# Fitting a Minibinder to a UPF0033 Protein

A proline near the start of a helix marked this binding site on the UPF0033 domain-containing protein from Thermosynechococcus. Beside it lay a phenylalanine and a valine, forming a nonpolar patch bordered by charged and polar side chains. The binder was a helical miniprotein of 89 residues. Nothing was tested at the bench: all structures and binding effects were computed.

Target sequence: METLDLRGTPCPLNFVRTKLRLQQLPPQQPLEVWLDAGEPIEQVPDSLRMAGYEVLRIEPRQDYFALQVQRPA

Starting binder sequence: SVFEEMERSFERFLESFKNFLKEAKELGYSKEQLLSAADAFTIMFEVRLKFIAKKGKSKSKRALELFEELLERFKEELERLIEEYAKQN

In silico complex, binder last:
């Protein structure tokens, strides 16, 4: 599973980069994204869902969040 | 106020897109990539406006009208900026 580290990247650029990377991946191939607490984890998952992506899981880590997301079939 | 927060978010996101375009010129982004990025900026701007409205508990007709106005203006500005980019490249 590919990992995209977006810690330190503010909204909206963190979502933009996630979407652009997902468009290069086949449907149903997961991407793991690392996001800071606060605005990033509060808003990027909702933005992904609105865009029609599938948010598979959100795992809290010690000082960030790991988000797993994919394009739908 | 909710209205002031929505206006500030419009300016913040628009400025962020302008900075993104500077990067796009350096990296040689295609028009297709710019349109996809603009769609992403617009989606997250809409999420941000919904968050501001929910947090402020403002569901008034005036707040909904500003929401719709700002979202439409945002889309129009991004289209204009992409067309300017296309003319220069």
């Amino acid at each position: 599973m590919e990992t995209l580290d977006l810690r330190g990247t503010p909204c909206p650029l963190n979502f933009v980069r996630t979407k652009l990377r997902l468009q290069q991946l086949p449907p149903q191939q997961p991407l793991e994204v690392w996001l800071d607490a606060g605005e990033p984890i509060e808003q990027v998952p909702d933005s992904l869902r609105m865009a029609g992506y599938e948010v598979l899981r959100i795992e809290p880590r010690q000082d960030y969040f790991a988000l797993q997301v994919q394009r739908p079939a | 106020s909710v209205f002031e927060e929505m206006e500030r978010s419009f300016e913040r996101f628009l400025e962020s897109f302008k900075n993104f375009l500077k990067e796009a010129k350096e990296l040689g982004y295609s028009k297709e990539q710019l349109l996809s990025a603009a769609d992403a900026f617009t989606i997250m701007f809409e999420v941000r406006l919904k968050f501001i409205a929910k947090k402020g508990k403002s569901k008034s007709k005036r707040a909904l009208e500003l929401f719709e106005e700002l979202l439409e203006r945002f889309k129009e500005e991004l289209e204009r900026l992409i067309e300017e980019y296309a003319k220069q490249n």

Target residues are labelled as such below, and all others belong to the binder. Each candidate was made from the running best, initially the starting design.

## The surface around target F15 and V16

The first candidate combined R12Y, S36E, A40F and I43V. On helix 1, R12 had formed a salt bridge with target E39. On helix 2, S36 had hydrogen-bonded to target K19 and Q23, A40 had touched target F15, V16 and K19, and I43 had met target F15, S47, M50 and A51. Predicted binding was greatly weakened relative to the running best. No reliable binding arrangement emerged, perhaps because a phenyl ring could not fit where a methyl group had sat.

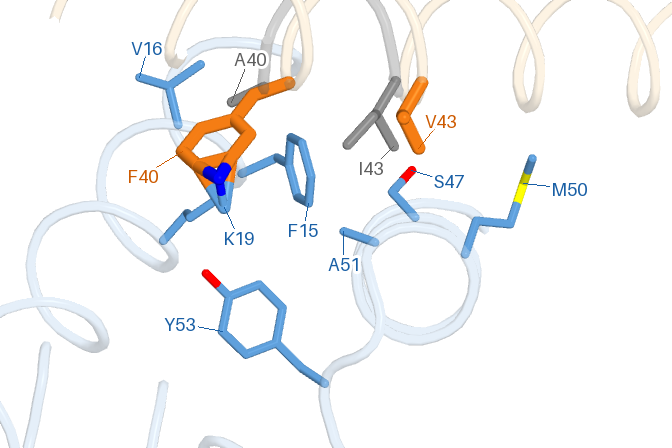
A40F and I43V, with old side chains gray, new ones orange and target residues, including F15, V16 and M50, blue. Only one of the repeated predictions is pictured each time, with dashes for its possible hydrogen bonds; only those that persist from model to model count as bonds in the text.

The second candidate joined A40F and I43V to E46Y and K50R, which replaced two residues lying against target M50. In the model, it behaved as a severely compromised binder. Its placement was again uncertain, casting suspicion on the two shared edits without separating them.

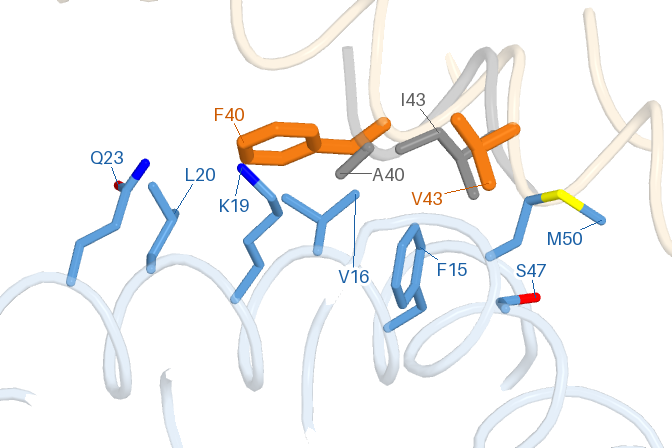
A40F and I43V near target F15, V16, K19 and M50.

A40L and I43P altered the same two neighbours of target F15. Introducing them sharply lowered predicted affinity. The binder found no convincing position. Leucine may have crowded the interface, while proline, lacking a backbone amide hydrogen, may have disrupted helix 2.

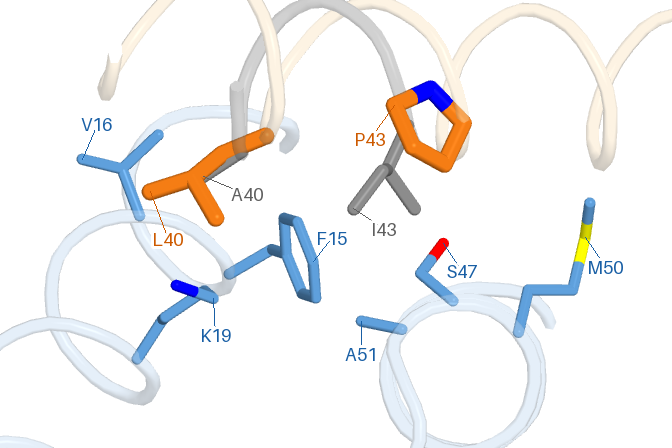
A40L and I43P beside target F15, V16 and S47.

## Target P12 and the neighbouring helix

Next came S16I and M44N. S16 had touched target P12, and M44 had reached target C11, P12, F15, Q43 and V44. Checked in silico, the pair looked like an upgrade, and it became the running best. I16 covered target P12 and L13, and F41 also gained contact with target L13. N44 still touched target P12 and F15 while hydrogen-bonding to target S47. The wider nonpolar contact, the new polar partnership or both could have explained the gain.

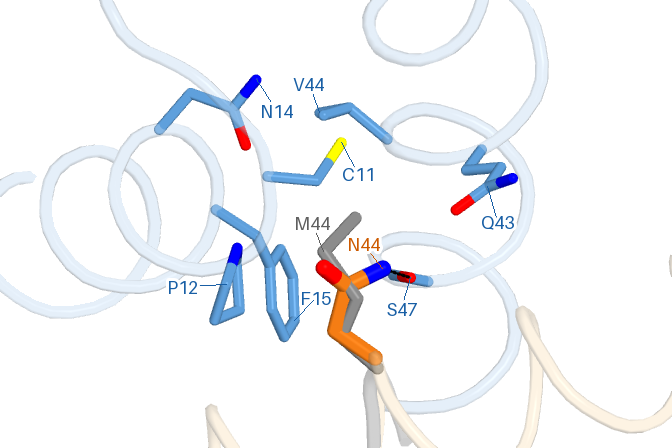
M44N among target P12, F15, Q43 and S47.

The fifth candidate carried L27E, E46H, F51H and E69R. E46 had rested against target M50 and F51 against target E42, while L27 and E69 had no lasting target contacts. The set was flagged for a predicted affinity gain, and all four edits were carried forward. H46 stayed on target M50, and H51 touched target Q43 and hydrogen-bonded to target D46. E27 and R69 remained off the interface. Adding a hydrogen bond and removing a negative charge plausibly suited this acidic stretch of the target, although neither effect was isolated.

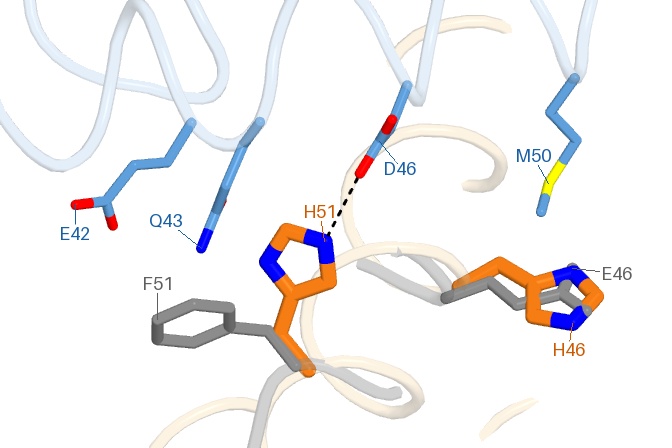
F51H and E46H facing target E42, Q43, D46 and M50.

## The middle of binder helix 2 and its flanks

R12Y and A40V replaced the partner of target E39 and the alanine against target F15, V16 and K19. Binding was predicted to be much weaker than in the running best. The binder shifted: Y12 only grazed target P10, and V40 met target P12, F15 and V16. The salt bridge to target E39 disappeared, as did the links from S36 to target Q23 and from D39 to target K19. Even valine may have been too large, though losing the arginine could also have mattered.

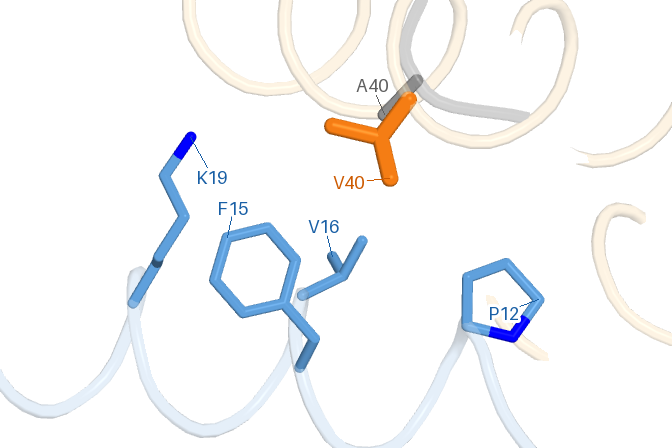
A40V near target P12, F15, V16 and K19, with the old binder overlaid on the new pose.

The seventh candidate comprised R12P, S36A, F41L and H46T. R12 had paired with target E39, S36 with target K19 and Q23, and H46 with target M50, while F41 had covered target P12, L13 and V16. This variant was modelled as a badly compromised binder. No dependable complex formed, possibly because polar anchors were removed just as the central aromatic ring was lost.

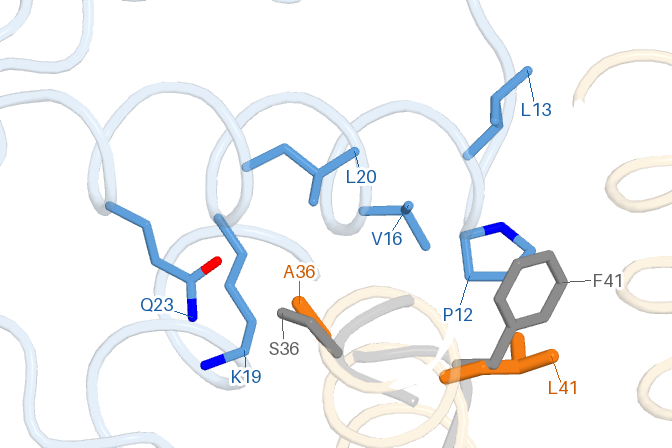
F41L and S36A beside target P12, V16, K19 and Q23.

F13L, A40L, F41L and N44V changed residues that together had covered target P12, L13, F15, V16 and K19, with N44 also bonding to target S47. Introducing them lowered computed affinity steeply. The binder's position could not be resolved. All four new side chains were nonpolar, which suggested that this patch demanded a matching shape as well as hydrophobicity.

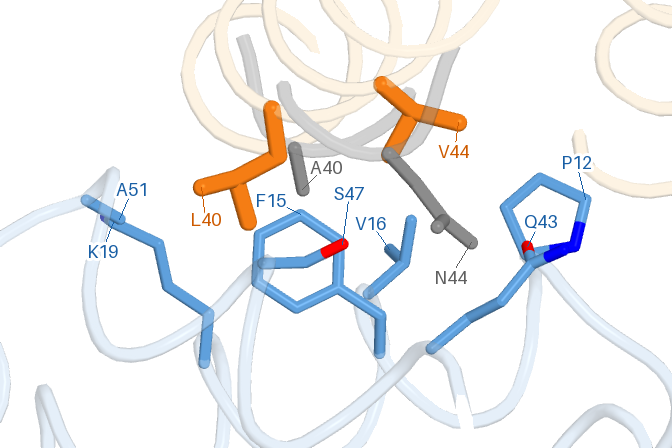
N44V and A40L near target P12, F15, V16 and S47.

I43L and V47P followed. I43 had lain against target F15, S47, M50 and A51, and V47 against target Q43, D46, S47 and M50. In silico, this looked like a major downgrade. Neither new residue held contact, D39 lost target K19, and F20 instead met target L13, V16 and L20. Proline may have distorted helix 2, leaving the effect of leucine unclear.

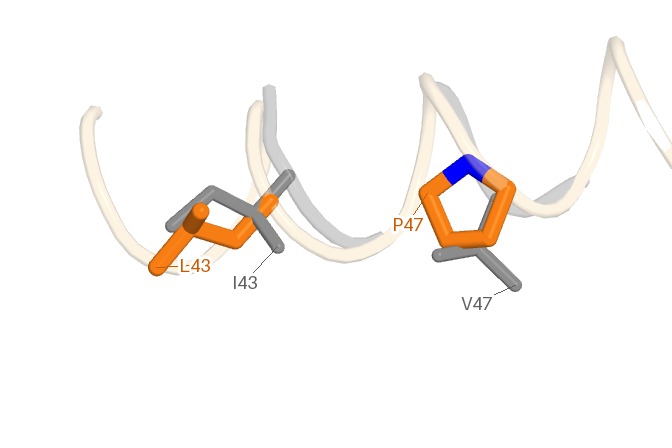
I43L and V47P, with the old binder overlaid on the new pose and no target residue near enough to draw.

F13Y and F41Q edited two rings that had flanked target P12, the latter also reaching target L13 and V16. The prediction flagged a large affinity loss. Y13 kept target P12 and hydrogen-bonded to target Q43, and E23 gained a salt bridge with target R17. However, Q41 retained only target P12, I16 lost target L13, and V47 and H51 lost target Q43. The new polar contacts apparently could not repay the lost packing.

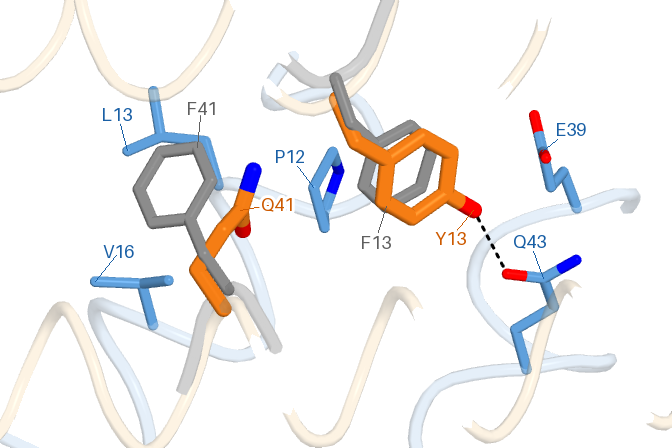
F41Q and F13Y around target P12, L13, V16 and Q43.

I43N and V47L replaced the branched pair that had shared target S47 and M50. Computed binding fell far below that of the running best. The binder moved, both positions disengaged, and R12, I16 and S36 lost contacts as F20 settled on target L13, V16 and L20. Asparagine's polar amide or leucine's longer reach may have spoiled a close fit between helices.

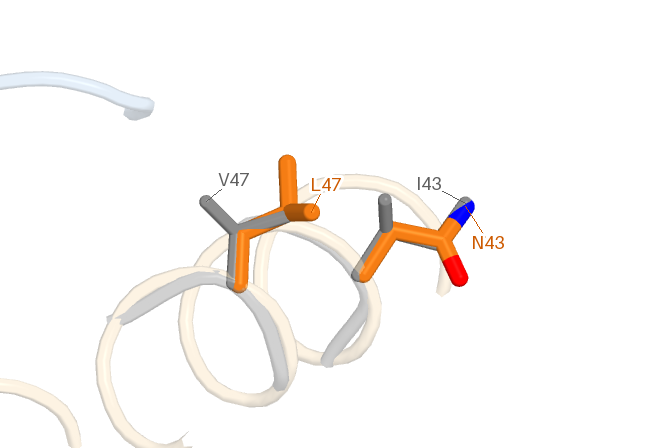
I43N and V47L, with the old binder superposed on the new pose and no target residue within drawing range.

The twelfth candidate paired A40L, at the alanine facing target F15, V16 and K19, with K50V, at a lysine lying along target M50. It behaved in the model as a much poorer binder. No trustworthy placement was found. Crowding at position 40 was again a likely cause, though shortening K50 may have contributed.

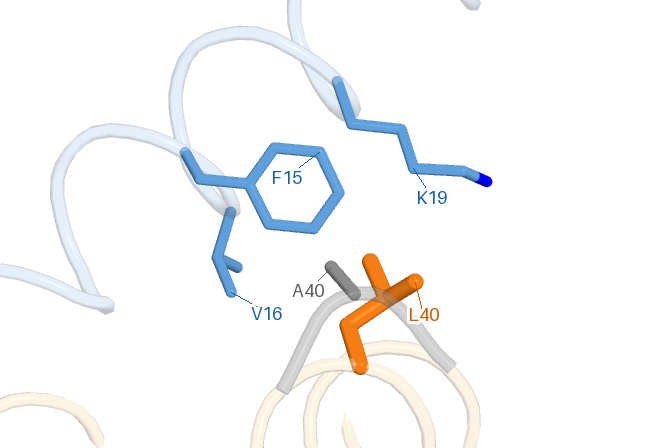
A40L against target F15, V16 and K19.

S36H and V47E altered the hydrogen-bonding partner of target K19 and Q23 and the valine against target Q43, D46, S47 and M50. Introducing them greatly reduced expected affinity. In a displaced complex, H36 merely brushed target K19, E47 had no stable partner, and the R12 and D39 salt bridges were gone. Glutamate may have been repelled by target D46, and histidine may have been too bulky to replace serine.

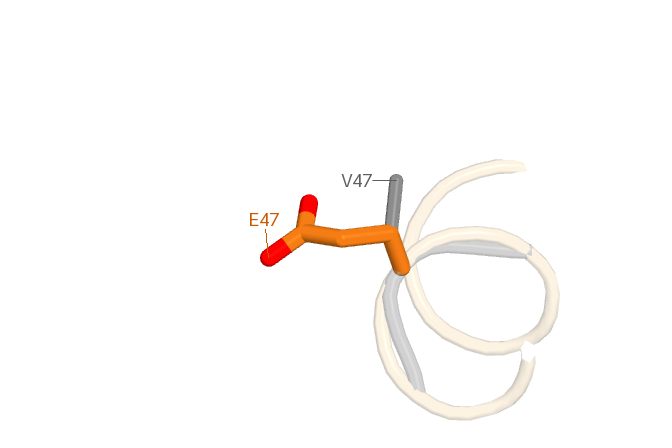
V47E, with the old binder laid over the new pose and no target residue close enough to show.

## The binder scaffold and the rim of the site

F10V and L34I changed residues on helices 1 and 2 that had made no sustained contact with the target. Checked computationally, the pair looked like an upgrade, and both edits entered the running best. Neither new residue engaged the target, and N44 lost its contact with target F15. The contacts did not explain the gain; a subtle adjustment between the binder's helices was one possibility.

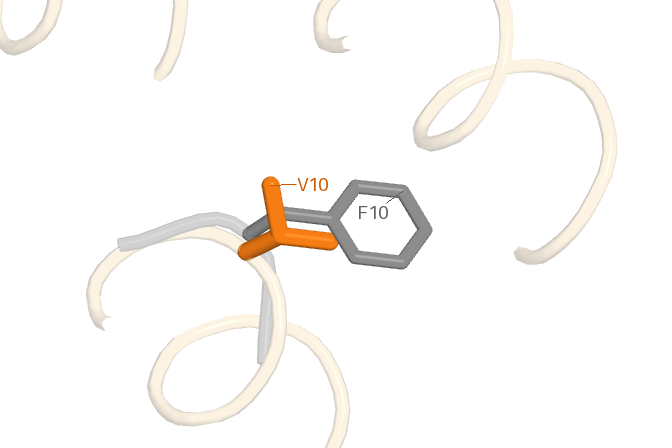
F10V, with no target residue near enough to appear.

F13Y and R48K modified a ring on target P12 and an arginine paired with target E39. They were flagged as making little difference to predicted affinity, and the running best stood. Both contacts survived, and A40 picked up a contact with target K19. Retaining an aromatic ring and a positive charge seemed sufficient.

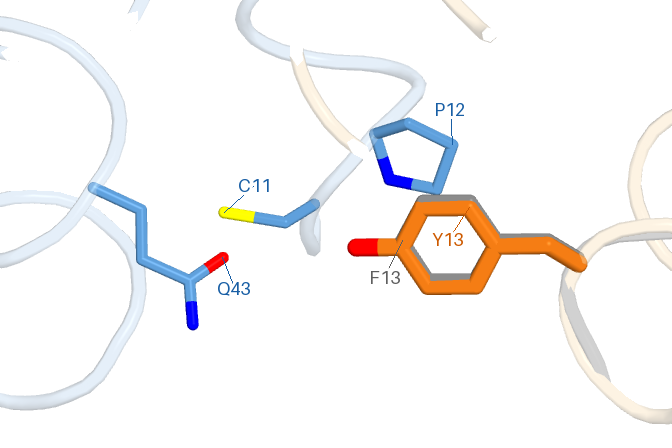
F13Y beside target C11, P12 and Q43.

The sixteenth candidate contained I16K, F41Y, N44L and H46L. I16 and F41 had shared target P12 and L13, N44 had touched target P12 and bonded to target S47, and H46 had met target M50. The prediction was for far weaker binding than in the running best. K16 and Y41 lost target L13, L46 disengaged, and H51 lost target Q43 and D46. L44 touched target P12, F15 and Q43 but offered no side-chain hydrogen bond. Its extra packing apparently could not offset the losses on either side.

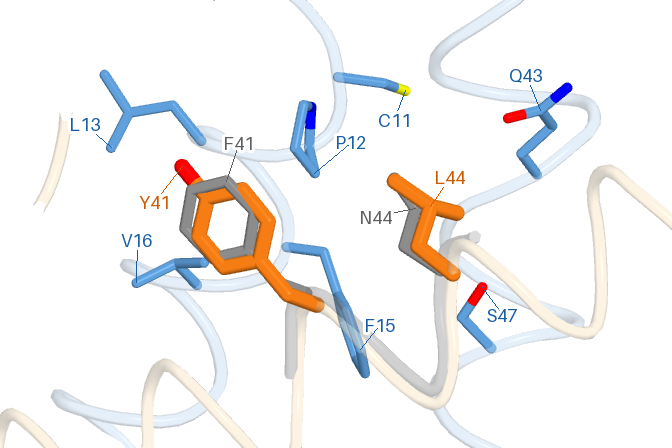
N44L and F41Y among target P12, L13, F15 and S47.

E26R, at a position without a steady target partner, accompanied R48K, at the salt bridge to target E39. The variant was modelled as roughly equivalent to the running best and was not kept. R26 stayed off the interface, K48 preserved the bridge, and N44 switched its hydrogen bond from target S47 to target Q43. Either basic residue appeared to serve at position 48.

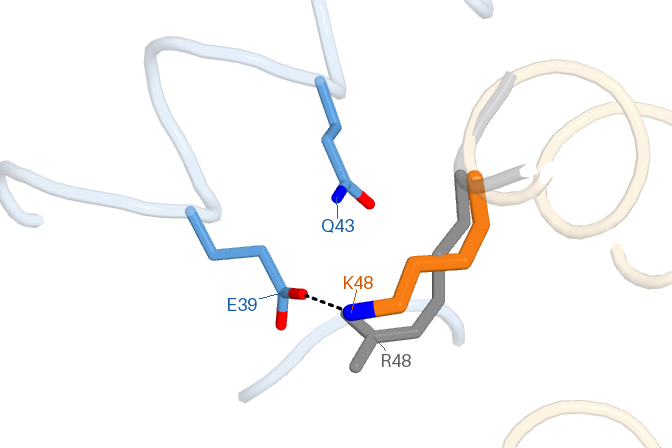
R48K near target E39 and Q43.

## The binder face across target F15 and M50

F13Y, at the ring touching target P12, was next combined with I43T, at the isoleucine against target F15, S47, M50 and A51. Introducing them left predicted affinity about the same, and neither was retained. Y13 kept target P12, T43 gave up only target A51, and S36 lost its hydrogen bond to target K19. Threonine branches at the same carbon as isoleucine and probably preserved enough of its shape. By that reasoning, A40F was a likelier source of the earlier losses than the similarly branched I43V.

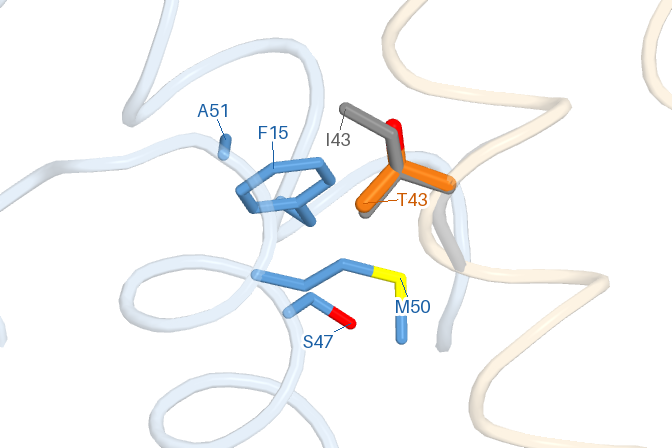
I43T facing target F15, S47, M50 and A51.

Another candidate combined S36D, A37L, A40E and H46L. S36 had bonded to target K19 and Q23, A37 had grazed target V16, A40 had touched target F15 and V16, and H46 had met target M50. In silico, it looked like a severe downgrade. No credible binding arrangement remained. Enlarging both alanines may have held the helix away, with glutamate also forcing a charge against nonpolar side chains.

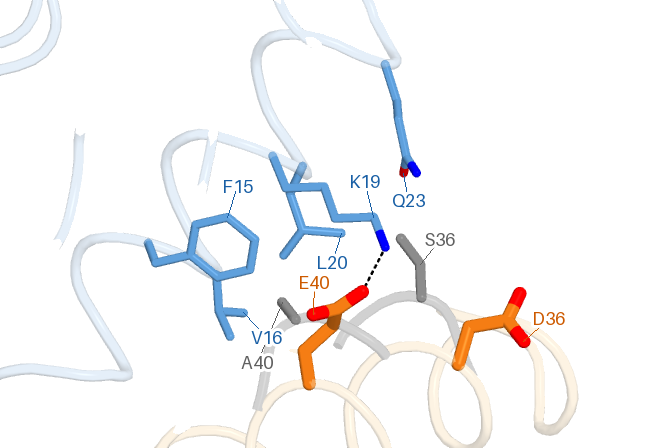
A40E and S36D near target F15, V16, K19 and Q23.

## The whole interface

The best design was the fourteenth candidate, carrying F10V, S16I, L27E, L34I, M44N, E46H, F51H and E69R. It was predicted to bind far better than the starting design, and its interface was modelled with confidence.

Final binder sequence: SVFEEMERSVERFLEIFKNFLKEAKEEGYSKEQILSAADAFTINFHVRLKHIAKKGKSKSKRALELFERLLERFKEELERLIEEYAKQN

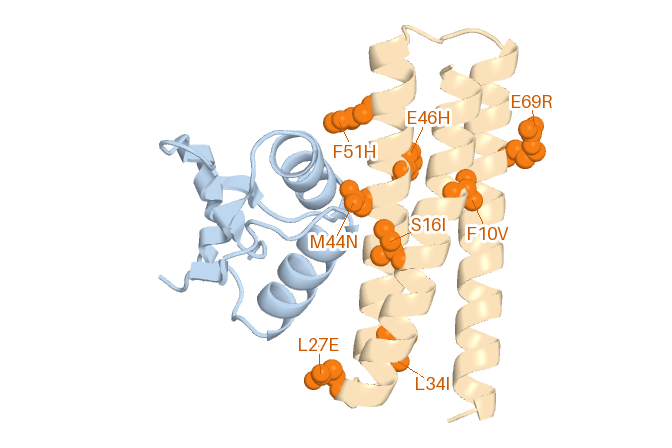
The final complex, with the target pale blue, the binder pale orange and side chains that differ from the start as orange spheres.

The predictions favored a closely fitted nonpolar cover over target P12, L13, F15 and V16: phenylalanine or tyrosine at binder position 13, isoleucine at 16, alanine at 40 and phenylalanine at 41. Against target S47 and M50, they favored compact branched residues, with isoleucine or threonine at 43 and valine at 47, while H46 and K50 flanked target M50.

Polar partners completed the favored interface. S36 bonded to target K19 and Q23, D39 paired with target K19, N44 with target S47, and H51 with target D46. R12 and either arginine or lysine at 48 met target E39.

Because edits always came in groups, the cautions for single positions remain inferences. The most consistent was to keep position 40 small, since every candidate that enlarged it was predicted to bind far worse. The predictions also argued against replacing F41 or V47, removing the polar anchors at 12 and 36, and placing proline within the binding helices.